The starting design is a nanobody that finds no well-defined position on its target, a TfoX N-terminal domain-containing protein from a Candidatus Rokubacteria bacterium. The structures here are all computed, and the effect of each replacement is read from a prediction rather than an experiment. Residues are numbered sequentially along each chain, without antibody numbering.

Target: MPAGAGVKWPPAPAALVRRFALATGRLRGVEARKMFGYPAVFVNGNMIAGLVRDRMAIRLAAGDRERFLVLPGATPFIAMKGRVMKQWAVVPPAMLKSPAQLGRWLTRALAHGRSLAPKPVRRSRAK

Starting nanobody: QVQLQESGGGLVQAGGSLRLSCTASGRTFSLAFMGWFRQAPGKDREFVAAIRLSRGNTDNAGSVKGRFTISRDNAKNTVYLQMNSLKPEDTAVYYCAASLGFFPGLEEFYDYWGQGTQVTVSS

Predicted structure:
Amino acid sequence: MPAGAGVKWPPAPAALVRRFALATGRLRGVEARKMFGYPAVFVNGNMIAGLVRDRMAIRLAAGDRERFLVLPGATPFIAMKGRVMKQWAVVPPAMLKSPAQLGRWLTRALAHGRSLAPKPVRRSRAK
Amino acid sequence: QVQLQESGGGLVQAGGSLRLSCTASGRTFSLAFMGWFRQAPGKDREFVAAIRLSRGNTDNAGSVKGRFTISRDNAKNTVYLQMNSLKPEDTAVYYCAASLGFFPGLEEFYDYWGQGTQVTVSS
């Protein structure tokens, strides 16, 4: 059996892609990339936000993440084996409809990303 | 559960080539990505390359683009890292990793890891 044969990853909904692009387009000094077809943004080689399936994930410093997770509808980012991703949270649907609120949290994600050690810029092969 | 076994590491002169292999065993049906990371002495582990197993598309770190190629053999549940034009700075322990999904360039999203294989590039 080929590995991965049962796993499906549909494209992100167009409305979500547009909202992500608008919100992240206001950030200075970020690099927009696609990671296997999903939009993501980086600063100094470190990812700070990205899309996966129909959700938006955001990377935050520990204190900010704790405050973020108190918000209604915010959840930890949980990997497939149920592993909690410690720097990551899932943006609640209501916040996706609130550009000002989403923008404030993305500014904090950017600050966190800038505090991390720089990494080499990733390059994707075109499909 | 998935087990990963690397092979093909060793000593090679600068400018030379090596091919690393990683064979996955166990419940491999659910794997979405396989990839390679490396760690040089005194440095953080860094992403090298990854491949989406279902479609074969790849992603490489900028530092190895054009020199390293990741590929797969689905019949053998194996991925390869062809490393050409090797430089002394490529010296590291190379780790195979596998992910059930999500951001394949970030090591914290890989669920399974091999033991590592040493690559040493002499000048």

The first mutant combines F33I in CDR1 with F109I in CDR3, where neither phenylalanine has a dependable contact yet. Predicted affinity decreases. The nanobody still has no settled position, so the contacts offer no explanation, and the starting design remains the template.

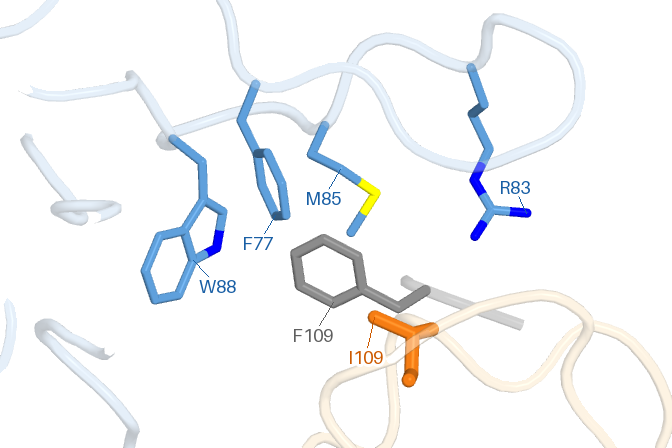
F109I near target Phe77, Arg83, Met85 and Trp88, with the old side chain gray, the new one orange and target residues blue. The close-ups each come from a single predicted structure, whose polar contacts are dashed; some don't hold up in repeat predictions, and the text doesn't count them.

T28H in CDR1 and Y112F in CDR3 also alter residues with no established partners. The pair is predicted to impair binding. Docking remains uncertain, and neither the added imidazole nor the missing hydroxyl can be singled out.

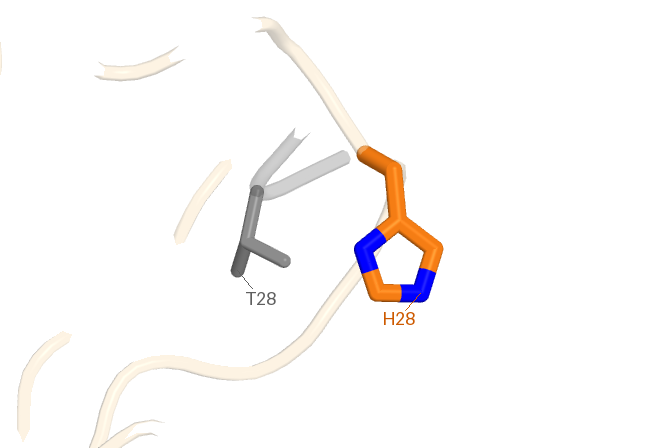
T28H, with the old binder laid onto the new pose and no target residue close enough to draw.

Next come N57R in CDR2 and F102G in CDR3, again with no reliable contacts beforehand. Predicted affinity increases, and this mutant becomes the template. The nanobody now docks convincingly, with Arg57 against target Phe36 and Gly102 grazing target Trp9 and Phe77. Arginine's long side chain can lie along an aromatic ring, and glycine may let CDR3 settle closer, but their contributions cannot be separated.

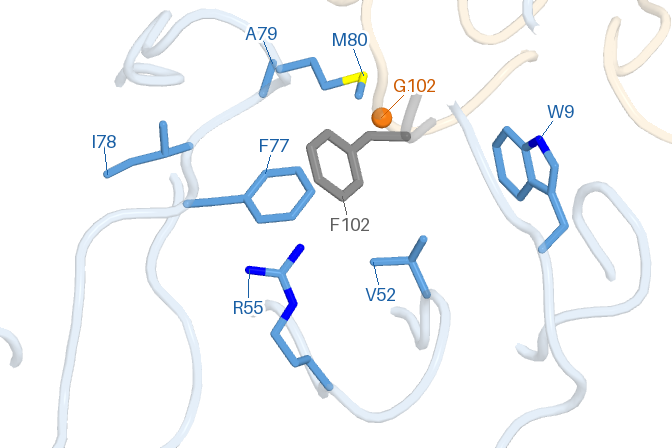
F102G among target Trp9, Val52, Phe77 and Met80.

R52L replaces a CDR2 arginine that rests on target Trp9 and Phe36 and hydrogen-bonds to the Trp9 backbone. It is predicted to improve binding and is carried forward. Leucine keeps both ring contacts, probably covering them without the cost of burying a charge. Nanobody Leu31 also gains a backbone hydrogen bond with target Gly4, while Ser54 loses its bond to the backbone of target Val7.

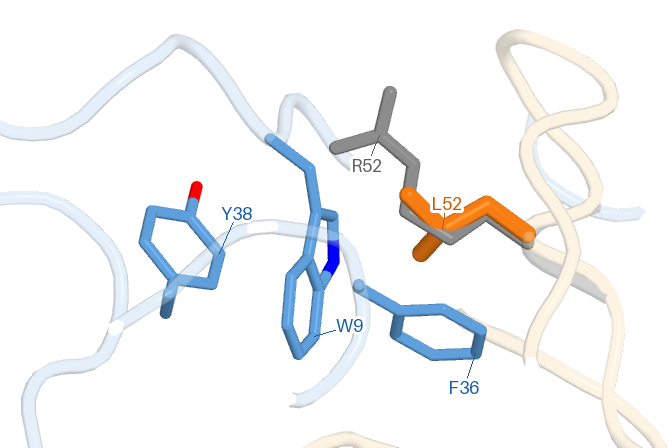
R52L beside target Trp9, Phe36 and Tyr38.

L31E and L52F then change the CDR1 residue bonded to target Gly4 and the leucine lying on target Trp9 and Phe36. Predicted affinity decreases sharply, and the docking becomes unreliable. Glutamate could make the same backbone bond, so its charge, or the width of phenylalanine between the rings, is a likelier cause.

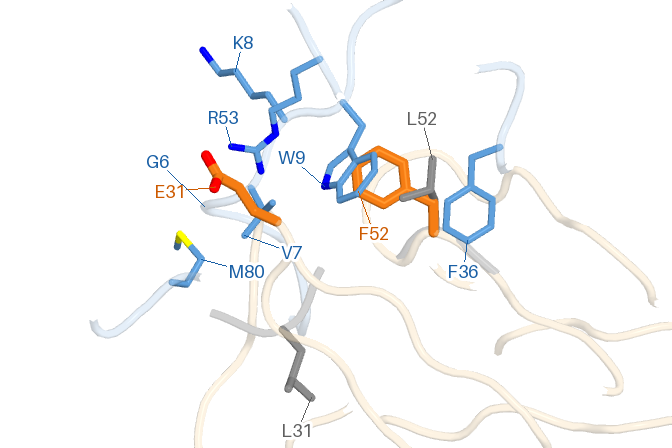
L31E and L52F laid onto the earlier pose, near target Val7, Lys8, Trp9 and Phe36.

T28D is paired with F103L. Thr28 contacts target Ala3, while Phe103 in CDR3 fills a hydrophobic pocket lined by target Met35, Met47, Gly50, Val52, Ala57, Phe77 and Trp88. The replacements are predicted to impair binding. Leu103 no longer reaches Met35, Gly50 or Ala57, and Asp28 leaves Ala3 and only skims target Lys81. Nanobody Leu106 picks up target Trp88, but framework Asn77 loses its hydrogen bond to the Ala3 backbone. An underfilled pocket and a loosened hold on the target's N-terminus could both contribute.

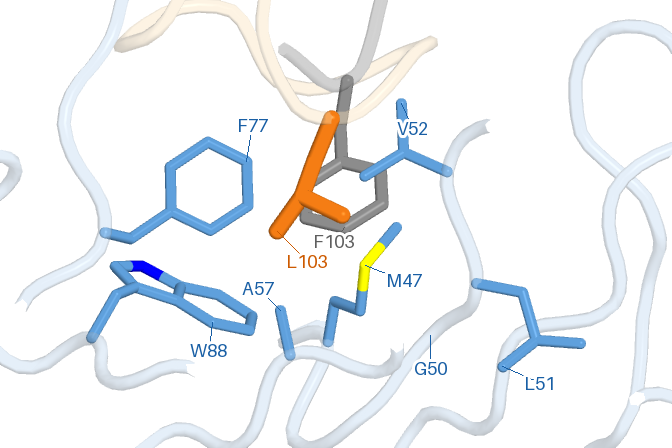
F103L among target Met47, Gly50, Val52, Ala57, Phe77 and Trp88.

L106F enlarges a CDR3 leucine that sits against target Met47. This replacement alone brings a large decrease in predicted affinity, and no trustworthy docking survives. Both side chains are hydrophobic, which suggests that the rigid ring is the wrong size or shape here.

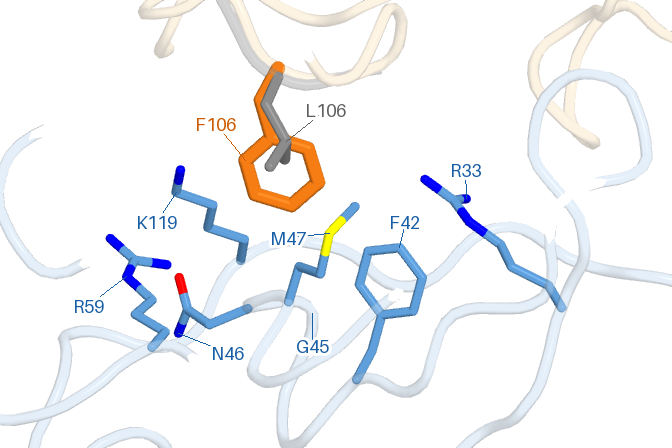
L106F near target Arg33, Phe42, Met47 and Arg59.

The next mutant carries S30R and L100G. Ser30 in CDR1 brushes target Val7 and Lys81, and Leu100 in CDR3 leans on target Met80 and Lys81. Predicted affinity increases substantially, making this the template. The new residues touch little: Arg30 grazes Val7 and Met80, and Gly100 just reaches Met80. However, nanobody Asp111 and Tyr112 now close onto Met80, although Phe103 gives up target Phe77. Removing the leucine may make room for that rearrangement, but Arg30 could share the credit.

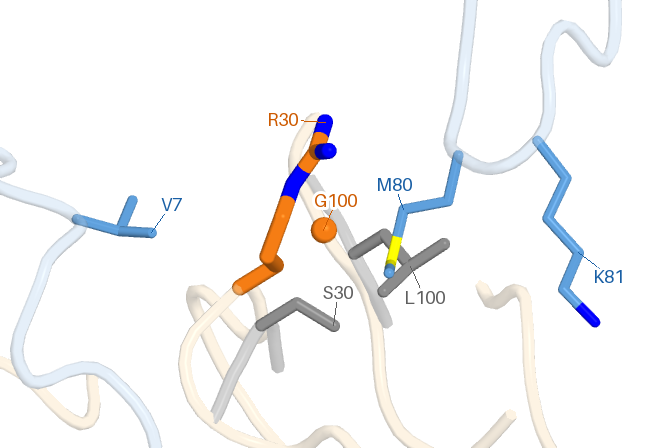
L100G and S30R around target Val7, Met80 and Lys81.

F33H and I51V alter a CDR1 ring that contacts target Trp9 and Phe36 and a CDR2 isoleucine at the fringe of Phe36. Together they are predicted to impair binding severely. His33 retains Trp9 but loses Phe36, while Val51 stays peripheral. The smaller, more polar ring is the natural suspect, though valine could also disturb the nanobody's own packing.

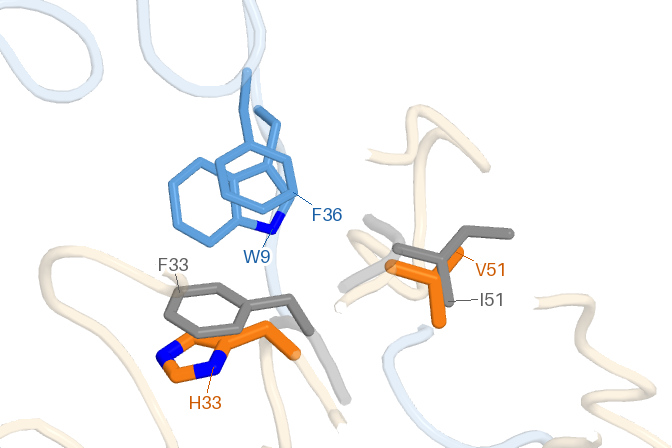
F33H and I51V beside target Trp9 and Phe36.

D59G removes a CDR2 side chain that abuts target Phe36. Predicted affinity decreases steeply. Gly59 scarcely meets the ring, and the damage spreads: nanobody Phe33 loses Phe36, and Phe103 and Pro104 lose target Met35. Aspartate seems to help seat this part of the target against several nanobody loops.

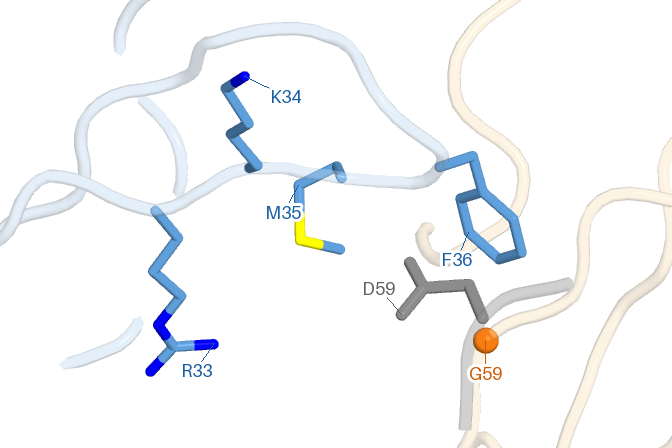
D59G near target Arg33, Lys34, Met35 and Phe36.

F103Y adds a hydroxyl to the ring in the hydrophobic pocket, and L106I reshapes the leucine on target Met47 and Trp88. The mutant is predicted to impair binding greatly. Tyr103 keeps target Met35 and Met47 but trades Gly50, Val52, Ala57 and Trp88 for Tyr38 and Ala40, and Ile106 also loses Trp88. Nanobody Arg30 gains target Met80 and Leu31 a backbone bond with target Val7, but Thr28, Leu53 and Asn77 all release target Ala3. The pocket may reject the hydroxyl, though isoleucine's branching could matter too.

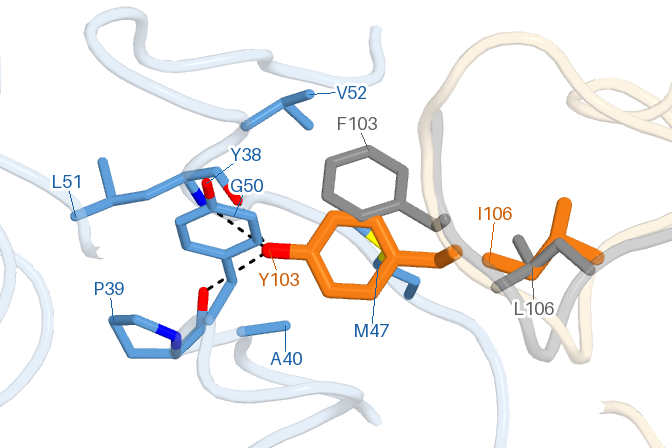
F103Y and L106I with target Tyr38, Ala40, Met47, Gly50 and Val52.

A50L and R57Y change CDR2 residues that both lie against target Phe36. Predicted affinity decreases markedly, and the nanobody's placement becomes uncertain. Extra bulk may crowd an already enclosed ring, or the arginine itself may be missed.

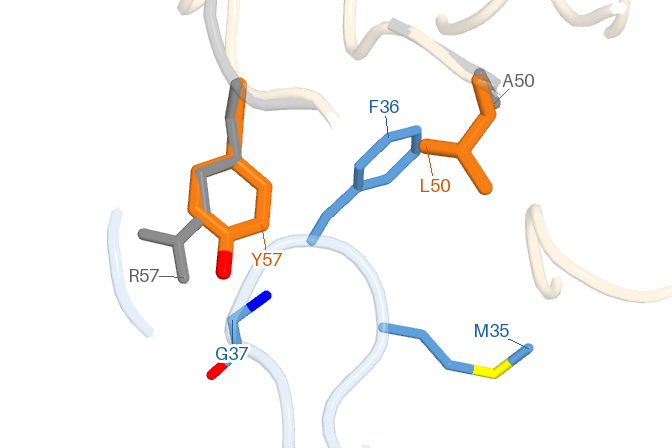
R57Y and A50L laid onto the earlier pose, beside target Met35, Phe36 and Gly37.

D59T is combined with F109Y. Asp59 borders target Phe36, and Phe109 covers target Phe77, Met85 and Trp88. The result is a large decrease in predicted affinity, with no dependable docking. Threonine, like glycine, may fail to reproduce the fit of aspartate, and a tyrosine hydroxyl may be unwelcome on that nonpolar patch.

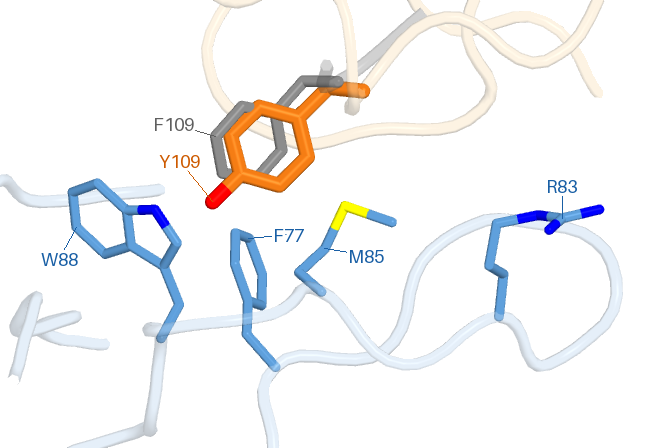
F109Y near target Phe77, Arg83, Met85 and Trp88.

S54Q lengthens a CDR2 serine in light contact with target Gly4, Val7 and Trp9. Predicted affinity is essentially unchanged, and the template keeps its serine. Gln54 skims target Gly4, Ala5 and Val7, while nanobody Ala32 gains contact with Val7. This edge of the interface apparently has room for a longer polar side chain but little use for it.

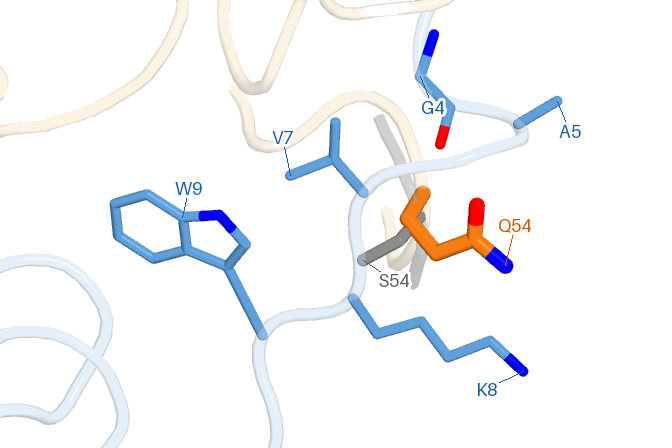
S54Q alongside target Gly4, Ala5, Val7, Lys8 and Trp9.

R55G removes a CDR2 arginine that hydrogen-bonds to the backbone of target Trp9, and G105A adds a methyl group to a CDR3 position just touching target Met35. The pair is predicted to improve binding and joins the template. Gly55 has no lasting contact, but nanobody Arg57 now hydrogen-bonds to the backbones of target Trp9 and Phe36. Ala105 lightly meets target Arg33 and Met35. Arg57 may be taking over vacated space, and alanine may steady CDR3; either could account for the gain.

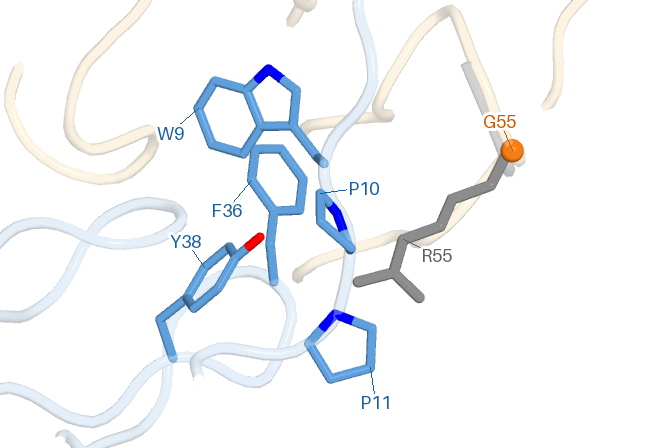
R55G near target Trp9, Pro10, Phe36 and Tyr38.

F109E and Y112S replace CDR3 rings, the first on target Phe77, Met85 and Trp88 and the second on target Met80 and Lys81. They are predicted to impair binding heavily, and the docking is no longer credible. Putting a charge on a hydrophobic patch while uncovering Met80 is a plausible cause.

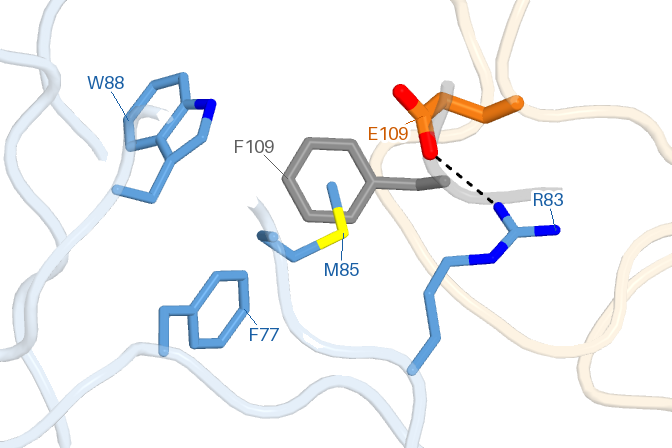
F109E near target Phe77, Arg83, Met85 and Trp88.

The best design carries S30R, R52L, R55G, N57R, L100G, F102G and G105A. It has a well-defined modelled interface and much higher predicted affinity than the start.

Final nanobody: QVQLQESGGGLVQAGGSLRLSCTASGRTFRLAFMGWFRQAPGKDREFVAAILLSGGRTDNAGSVKGRFTISRDNAKNTVYLQMNSLKPEDTAVYYCAASGGGFPALEEFYDYWGQGTQVTVSS

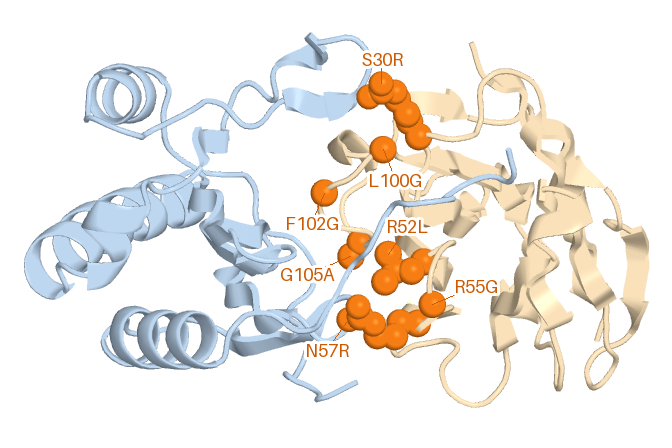
The final complex, with the target pale blue, the nanobody pale orange and side chains that differ from the start as orange spheres.

The predictions favor close, largely nonpolar coverage of two parts of this target. On the strands around target Met47 and Trp88, they favor nanobody Phe103 in the pocket, Leu106 beside it and Phe109 over target Phe77 and Met85. Nanobody Tyr112 and Asp111 cover target Met80, with Asp111 also forming a salt bridge to target Arg83. Around the loop residues Trp9 and Phe36 of the target, they favor nanobody Phe33, a small Ala50, an aliphatic Leu52, Asp59, and an Arg57 able to reach the target backbone. Nanobody Leu31, Ser54 and Asn77 add hydrogen bonds to the backbone of the target's N-terminal segment.

The favored designs also have glycine at nanobody positions 55, 100 and 102, although each arrived with a second replacement. The clearest things to avoid are an aromatic ring at nanobody position 106 and the loss of the side chain at 59. Evidence from paired replacements also argues against added bulk around target Trp9 and Phe36, and against making nanobody Phe33, Phe103 or Phe109 smaller or more polar.